Target, a BspA family leucine-rich repeat surface protein from Campylobacter: MLQSDFKGLKYWDVSNVKSMTSMFEGCENFNQDLSSWDISKVKNMDFMFENCVNFNQDLSNWDTSKVDYMHKMFRNCHKLDKSIAQKWKLDQDYLF

Starting design, an 86-residue minibinder: MSEKERVVRRADRFLKSLDDDDGLPEDMVAFALGVLAIYLIKKDFEEAEEVIQIIREALEKYGVKQEYIDEVMERMKKKLEKAKKQ

Predicted structure:
């Protein structure tokens, strides 16, 4: 069922979650692939990955068009490609 | 800021994001398990147990219904026990 490691964060069912505010804030070594998460009901992602200095996972497939708040979601994510702001049609200064 | 103080701040920011009618158990469970997962990935089980208590205290301070707190605590403790067996 689970692999050789703590698991399965990518496999969590978050489809009914409305707020992910600060969920991983300050987790400097966090770098888990969450691209498979169903974020369709999420409204708030403010600061979700703020200070995740090693985070570099590609979340461009997330449909963020229904998310109301993403302030500084990626502030200090120094390894993350900032082009995701363009892919989500958002101001880079809003996300970073 | 200490790691524990950061967990308190994360919880405070999250709980304040729920000041409308968005405070469903699902949101609280997801937040709590997300925070806990960081410690379980690193196999920092003593720290994980401390984080569980920090989250419980934050929920209590915010005035979350005890039945929601109980559900969040149960889910975190189950996840911790499962991780210890790996």
């Amino acid at each position: 069922m689970l692999q050789s490691d703590f698991k399965g964060l990518k496999y969590w069912d978050v489809s009914n979650v409305k707020s992910m505010t600060s969920m991983f804030e300050g987790c400097e070594n966090f770098n888990q692939d969450l691209s498979s998460w169903d974020i369709s009901k999420v409204k708030n992602m403010d600061f979700m990955f703020e200070n995740c200095v090693n985070f570099n996972q590609d979340l461009s497939n997330w449909d963020t068009s229904k998310v109301d708040y993403m302030h500084k979601m990626f502030r200090n994510c120094h390894k993350l490609d900032k082009s995701i702001a363009q892919k989500w049609k958002l101001d880079q200064d809003y996300l970073f | 800021m200490s790691e524990k103080e950061r967990v308190v701040r994360r919880a405070d920011r999250f709980l304040k994001s729920l000041d409308d009618d968005d405070g469903l158990p699902e949101d609280m469970v997801a937040f709590a398990l997300g925070v806990l997962a960081i410690y379980l990935i690193k196999k920092d089980f003593e720290e994980a147990e401390e984080v569980i208590q920090i989250i419980r205290e934050a929920l209590e301070k915010y005035g979350v219904k005890q039945e929601y707190i109980d559900e969040v605590m149960e889910r975190m403790k189950k996840k911790l026990e499962k991780a210890k067996k790996q």

The site was mostly loop. Binder helix 1 faced the target's polar S19, T21, S22, E25 and E50, while helix 2 lay along a more hydrophobic stretch including the target's F6, W12, M23 and C27. All structures here were modeled, and every binding effect is a prediction, not a measurement.

The first variant swapped S to T at position 17 in helix 1, where serine hydrogen-bonded to target S19 and T21. Judged against the starting design, its predicted hold was looser. The bond to T21 disappeared, perhaps because the added methyl turned the hydroxyl away.

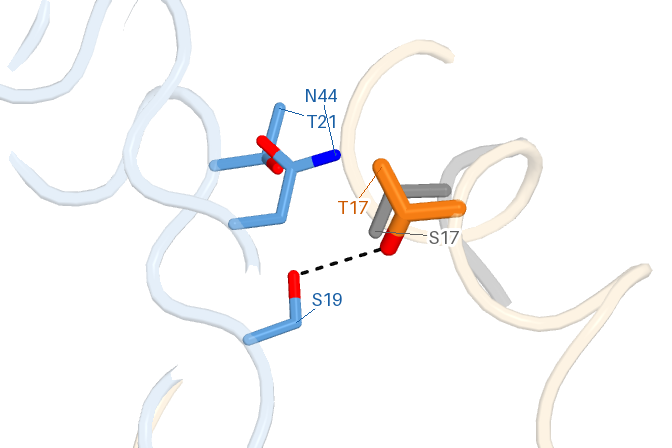
S to T at 17 near target S19, T21 and N44, with the old side chain gray, the new orange and target residues blue. The close-ups each come from a single predicted structure, whose polar contacts are dashed; the discussion ignores those that don't recur across predictions.

Next came L to P at position 40 and I to A at 41, in helix 2. Both old residues touched target F6, and I41 also reached target Q32. This form was predicted to perform far worse, with no reliable placement. Proline can break a helix and alanine gives up hydrophobic surface, so either could have been responsible.

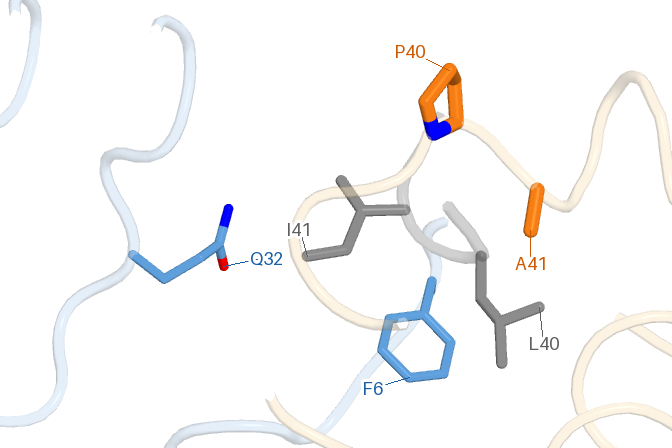
L to P at 40 and I to A at 41, overlaid on the earlier pose, near target F6 and Q32.

R to N at position 9 was paired with F to S at 31. The arginine formed a salt bridge with target E25, and the phenylalanine rested on target M23. Afterward, the binder was expected to hold far more loosely, and its position was uncertain. Losing the charge, the ring or both may explain this.

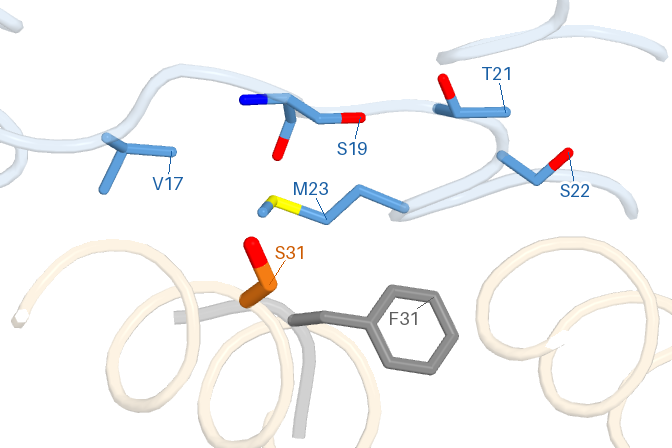
F to S at 31, overlaid on the earlier pose, near target T21, S22 and M23.

Another variant combined R to L at position 10 with L to M at 33. R10 lay against target S22 and E25 and hydrogen-bonded to the backbone of M23 and E25, while L33 touched target W12. It was dropped, with far worse predicted binding and no dependable pose. Leucine's side chain cannot donate hydrogen bonds, though the pairing left the cause open.

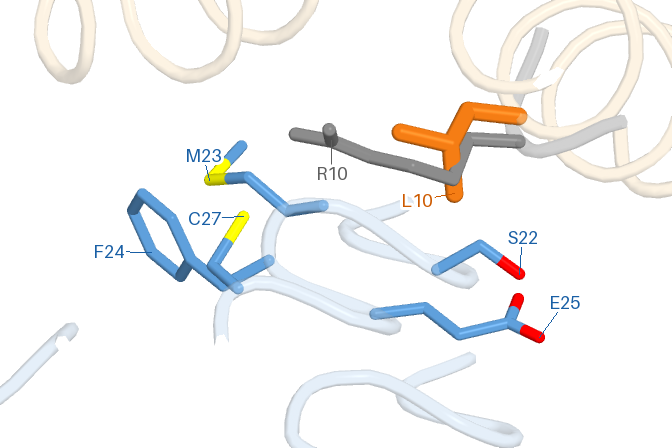
R to L at 10 near target S22, M23 and E25.

S to D at position 17 came with A to L at 37, replacing the serine bonded to target S19 and T21 and an alanine against target F6 and W12. The variant was expected to bind far less tightly and could not be placed reliably. Aspartate adds charge and lacks serine's donor hydroxyl, but the bulkier leucine was also a suspect.

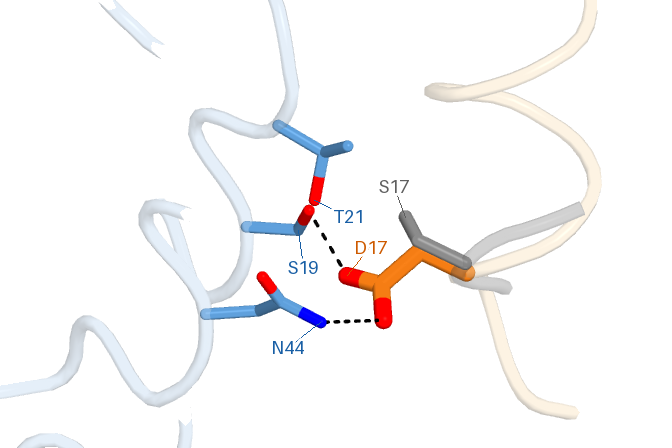
S to D at 17 near target S19, T21 and N44.

R to S at position 13 replaced an arginine that formed salt bridges with target E25 and E50 and touched target S22 and F47. Predicted binding was greatly weakened, and no clear pose emerged. This acidic patch probably needed a long, positive side chain.

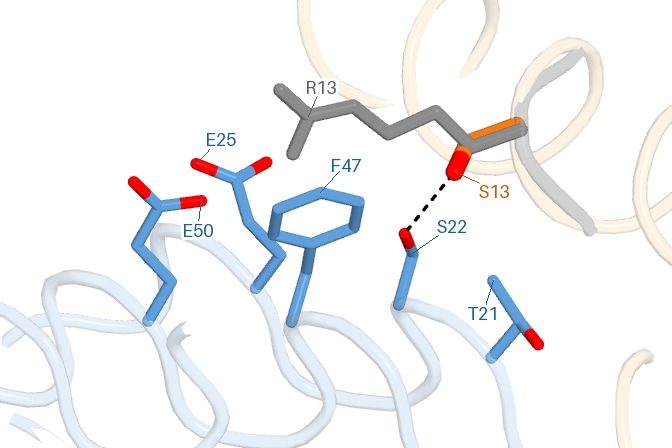
R to S at 13 near target E25, F47 and E50.

F to H at position 31 changed the ring resting on target M23. Against the best design so far, still the starting one, the predicted hold was looser. Histidine only grazed target T21 and M23, and binder R10 and R13 lost some contacts, despite gains by binder R6 and E26. A smaller, more polar ring probably suited methionine less well.

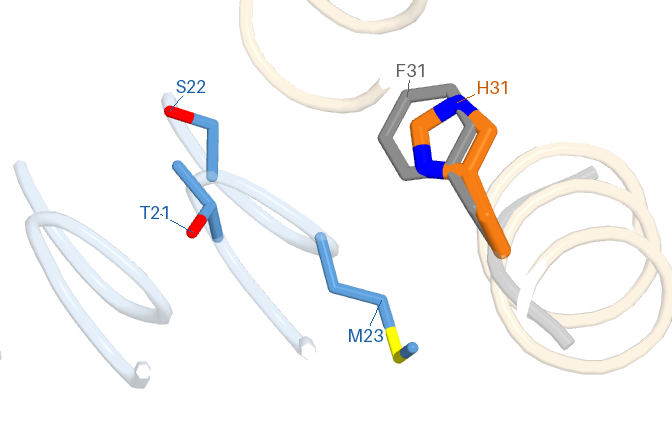
F to H at 31 near target T21, S22 and M23.

E to A at position 26 was tried with A to G at 37. The glutamate only brushed target N16 and V17, while the alanine sat against target F6 and W12. This form was predicted to perform worse, and its placement was doubtful. Glycine removes a packing methyl and can loosen a helix, but neither swap was isolated.

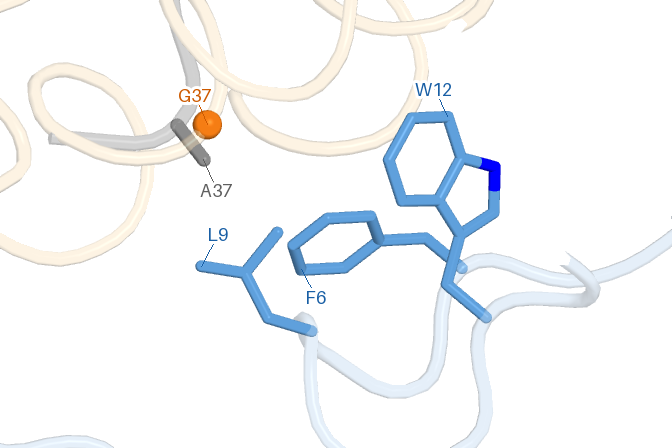
A to G at 37 near target F6, L9 and W12.

R to L at position 10 was then made alone, replacing the arginine bonded to the backbone of target M23 and E25. The binder was expected to hold far more loosely and again had no settled pose. This swap was therefore enough for a large loss without the one at 33, likely in part through the missing hydrogen bonds.

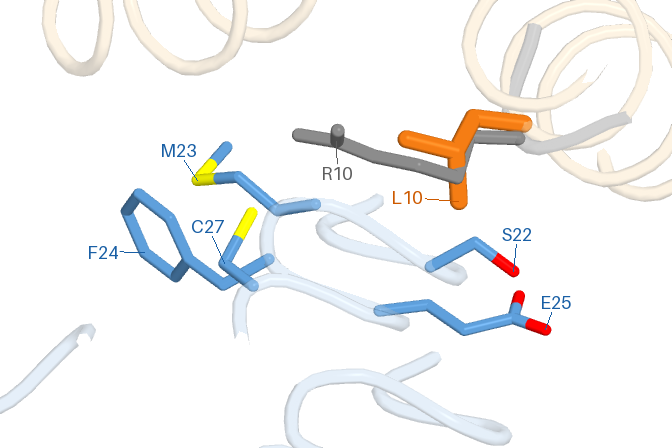
R to L at 10 near target S22, M23 and E25.

L to E at position 40 replaced the leucine against target F6. The variant was dropped for weaker predicted binding. Glutamate scarcely reached F6, and binder I41 lost touch with target Q32. A carboxylate was probably a poor partner for the aromatic ring.

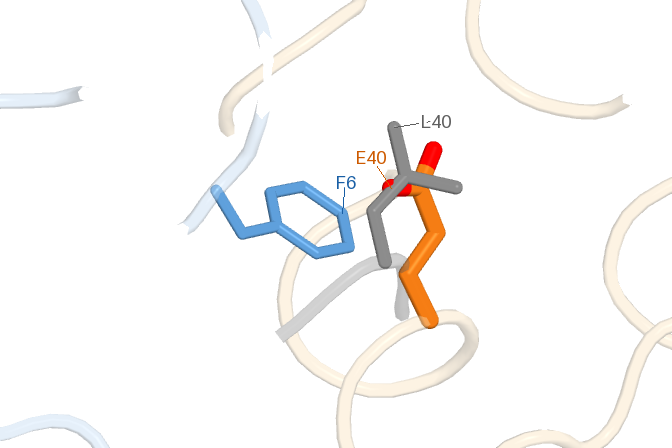
L to E at 40 near target F6.

A to L at position 37, by itself, enlarged the residue facing target F6 and W12. It was expected to bind about as well as the best design so far and was not kept. Leucine met target D5, F6 and L9 instead, and binder E26 gained target N16, while binder A30, I38 and I41 lost contacts. The changes seemed to cancel, pointing to aspartate 17 as the likelier problem in the earlier pair.

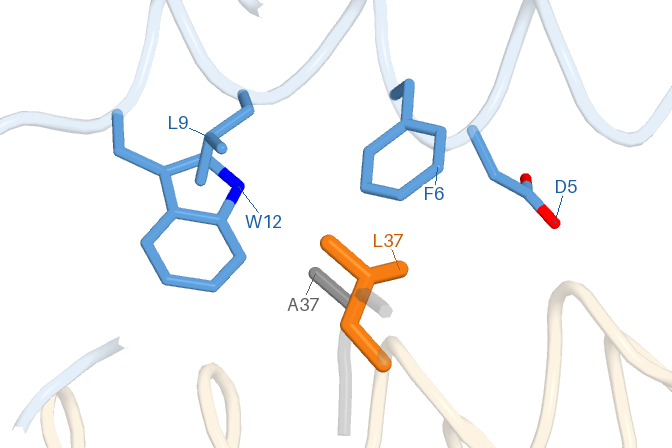
A to L at 37 near target D5, F6, L9 and W12.

D to S at position 27, in helix 2, replaced an aspartate that leaned on target K18 and hydrogen-bonded to the backbone of K18 and S19. Predicted binding improved, and this became the best design so far. Serine kept only the bond to K18, while binder E26 settled against target N16. The contacts did not clearly explain the gain, though a neutral hydroxyl may be easier to bury than a carboxylate.

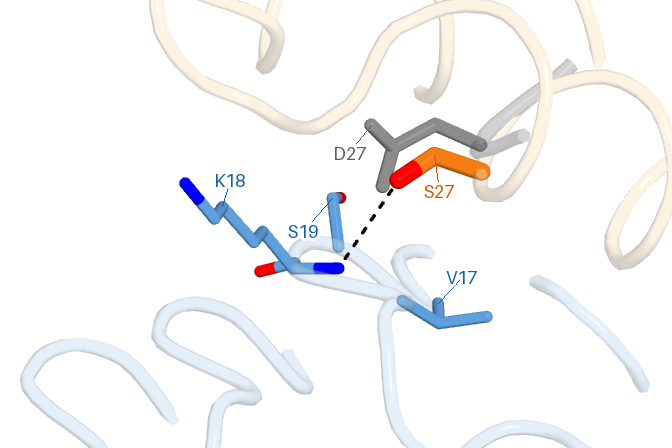
D to S at 27 near target V17, K18 and S19.

On that background came F to W at position 31 and I to A at 38. F31 rested on target M23, and I38 on target F24, C27 and F30. The predicted hold was far firmer, and both swaps were carried forward. Tryptophan stayed on M23 and added a hydrogen bond to the target's T21 backbone, alanine touched only C27, and binder V35 gained M23. The indole's donor and the room freed at 38 may both have helped.

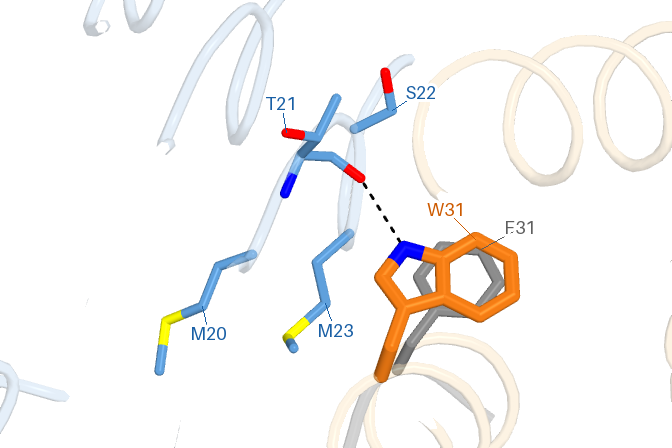
F to W at 31 near target M20, T21, S22 and M23.

R to I at position 10 was combined with E to P at 26. R10 now bonded to the backbone of target S22, M23 and E25, while E26 lay only lightly against target N16 and V17. This form was predicted to perform far worse than the best design so far, with no trustworthy pose. Lost hydrogen bonds and proline's rigid backbone were both plausible causes.

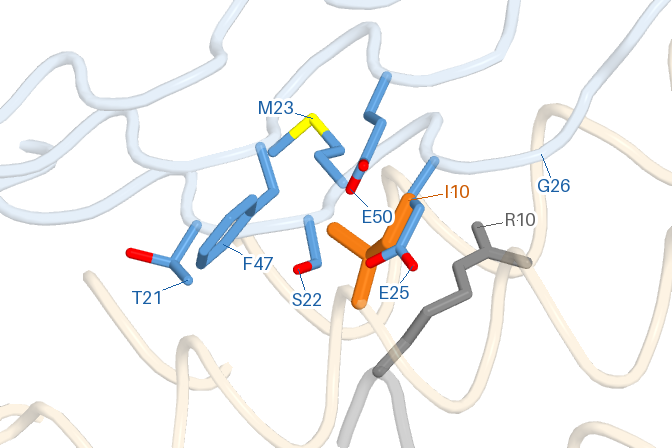
R to I at 10, overlaid on the earlier pose, near target S22, M23 and E25.

S to T at position 17 returned alongside K to E at 42. The serine bonded to target S19 and T21 and now also touched N44, while the lysine had no lasting target contact. The binder was expected to hold far more loosely. Threonine only skimmed T21 and N44, and the glutamate found no steady partner, so any effect of the charge reversal was probably indirect.

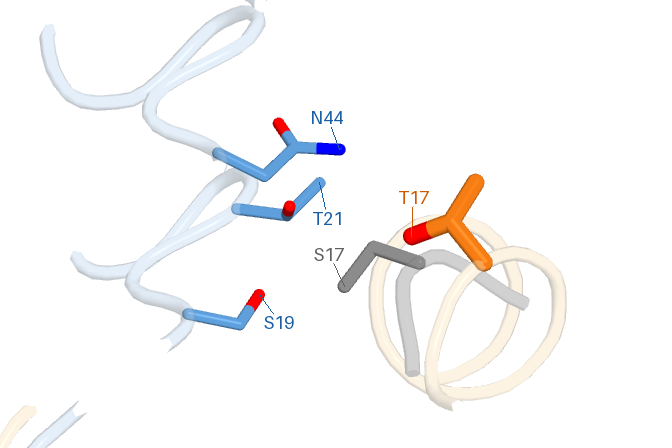
S to T at 17 near target S19, T21 and N44.

S to T at position 17 was next made alone, replacing the same hydrogen-bonding serine. It was dropped for worse predicted binding. Threonine still touched target T21 and N44 but bonded only to S19, again suggesting an awkward methyl. The milder loss implied that glutamate 42 had added to the previous one.

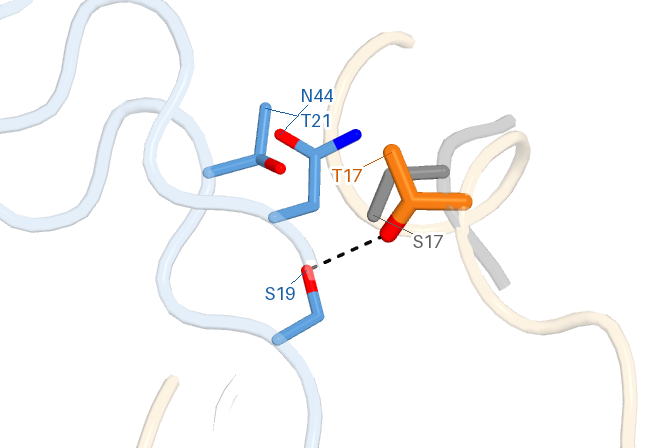
S to T at 17 near target S19, T21 and N44.

W to F at position 31 came with I to L at 41. W31 engaged target M23 and the T21 backbone, and I41 touched target Q32. The variant was expected to bind less tightly than the best design so far. Both new residues kept their packing partners, but the T21 bond vanished and binder V35 left M23. That fitted a role for the indole, although the leucine could have contributed.

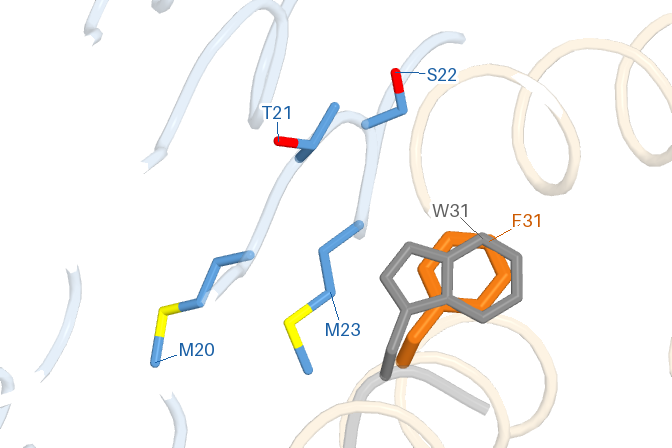
W to F at 31 near target M20, T21, S22 and M23.

R to I at position 10, on its own, replaced the arginine bonded to the target's S22, M23 and E25 backbone. Predicted binding was weakened. Isoleucine still lay against S22 and E25 without those bonds, so packing apparently could not replace them. The loss was smaller than with proline 26 present, or with leucine 10 in the starting design.

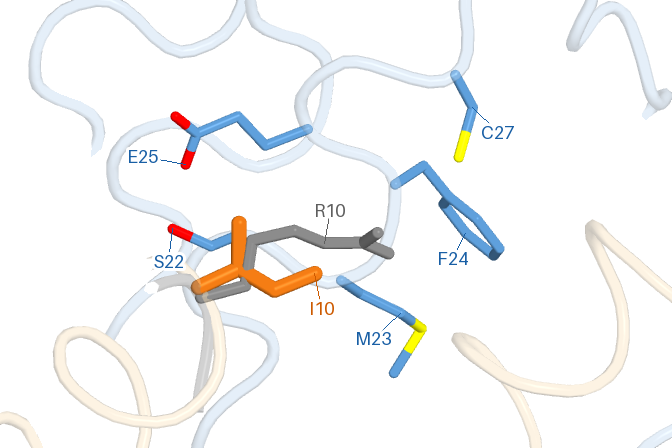
R to I at 10 near target S22, M23 and E25.

The best design overall carried D to S at position 27, F to W at 31 and I to A at 38. It had a confidently modeled interface and was predicted to bind far better than the start.

Final design: MSEKERVVRRADRFLKSLDDDDGLPESMVAWALGVLAAYLIKKDFEEAEEVIQIIREALEKYGVKQEYIDEVMERMKKKLEKAKKQ

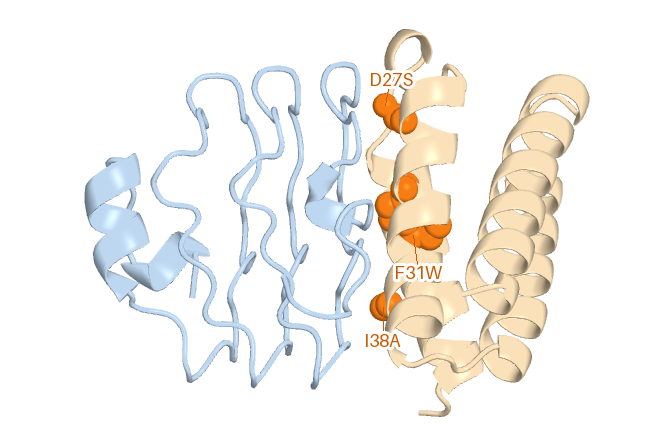
The final complex, with the target pale blue, the binder pale orange and the changed side chains as orange spheres.

The predictions favored polar side chains on binder helix 1: arginine at 10 for the target's S22, M23 and E25 backbone, arginine at 13 for target E25 and E50, and serine at 17 for target S19 and T21. Binder R9 also paired with E25 but was never changed alone.

On helix 2, they favored serine at 27 by the target's K18 backbone, and tryptophan at 31, against target M23 and T21, together with alanine at 38 by target C27. Binder L33 and A37 covered target W12, and I41 met target Q32, with nothing gained from leucine at 37. The swaps to avoid were aliphatic residues at 10, serine at 13, threonine at 17, histidine at 31 and glutamate at 40. Proline at 26 or 40, aspartate at 17 and glutamate at 42 also looked unfavorable, though each was tried only in a pair.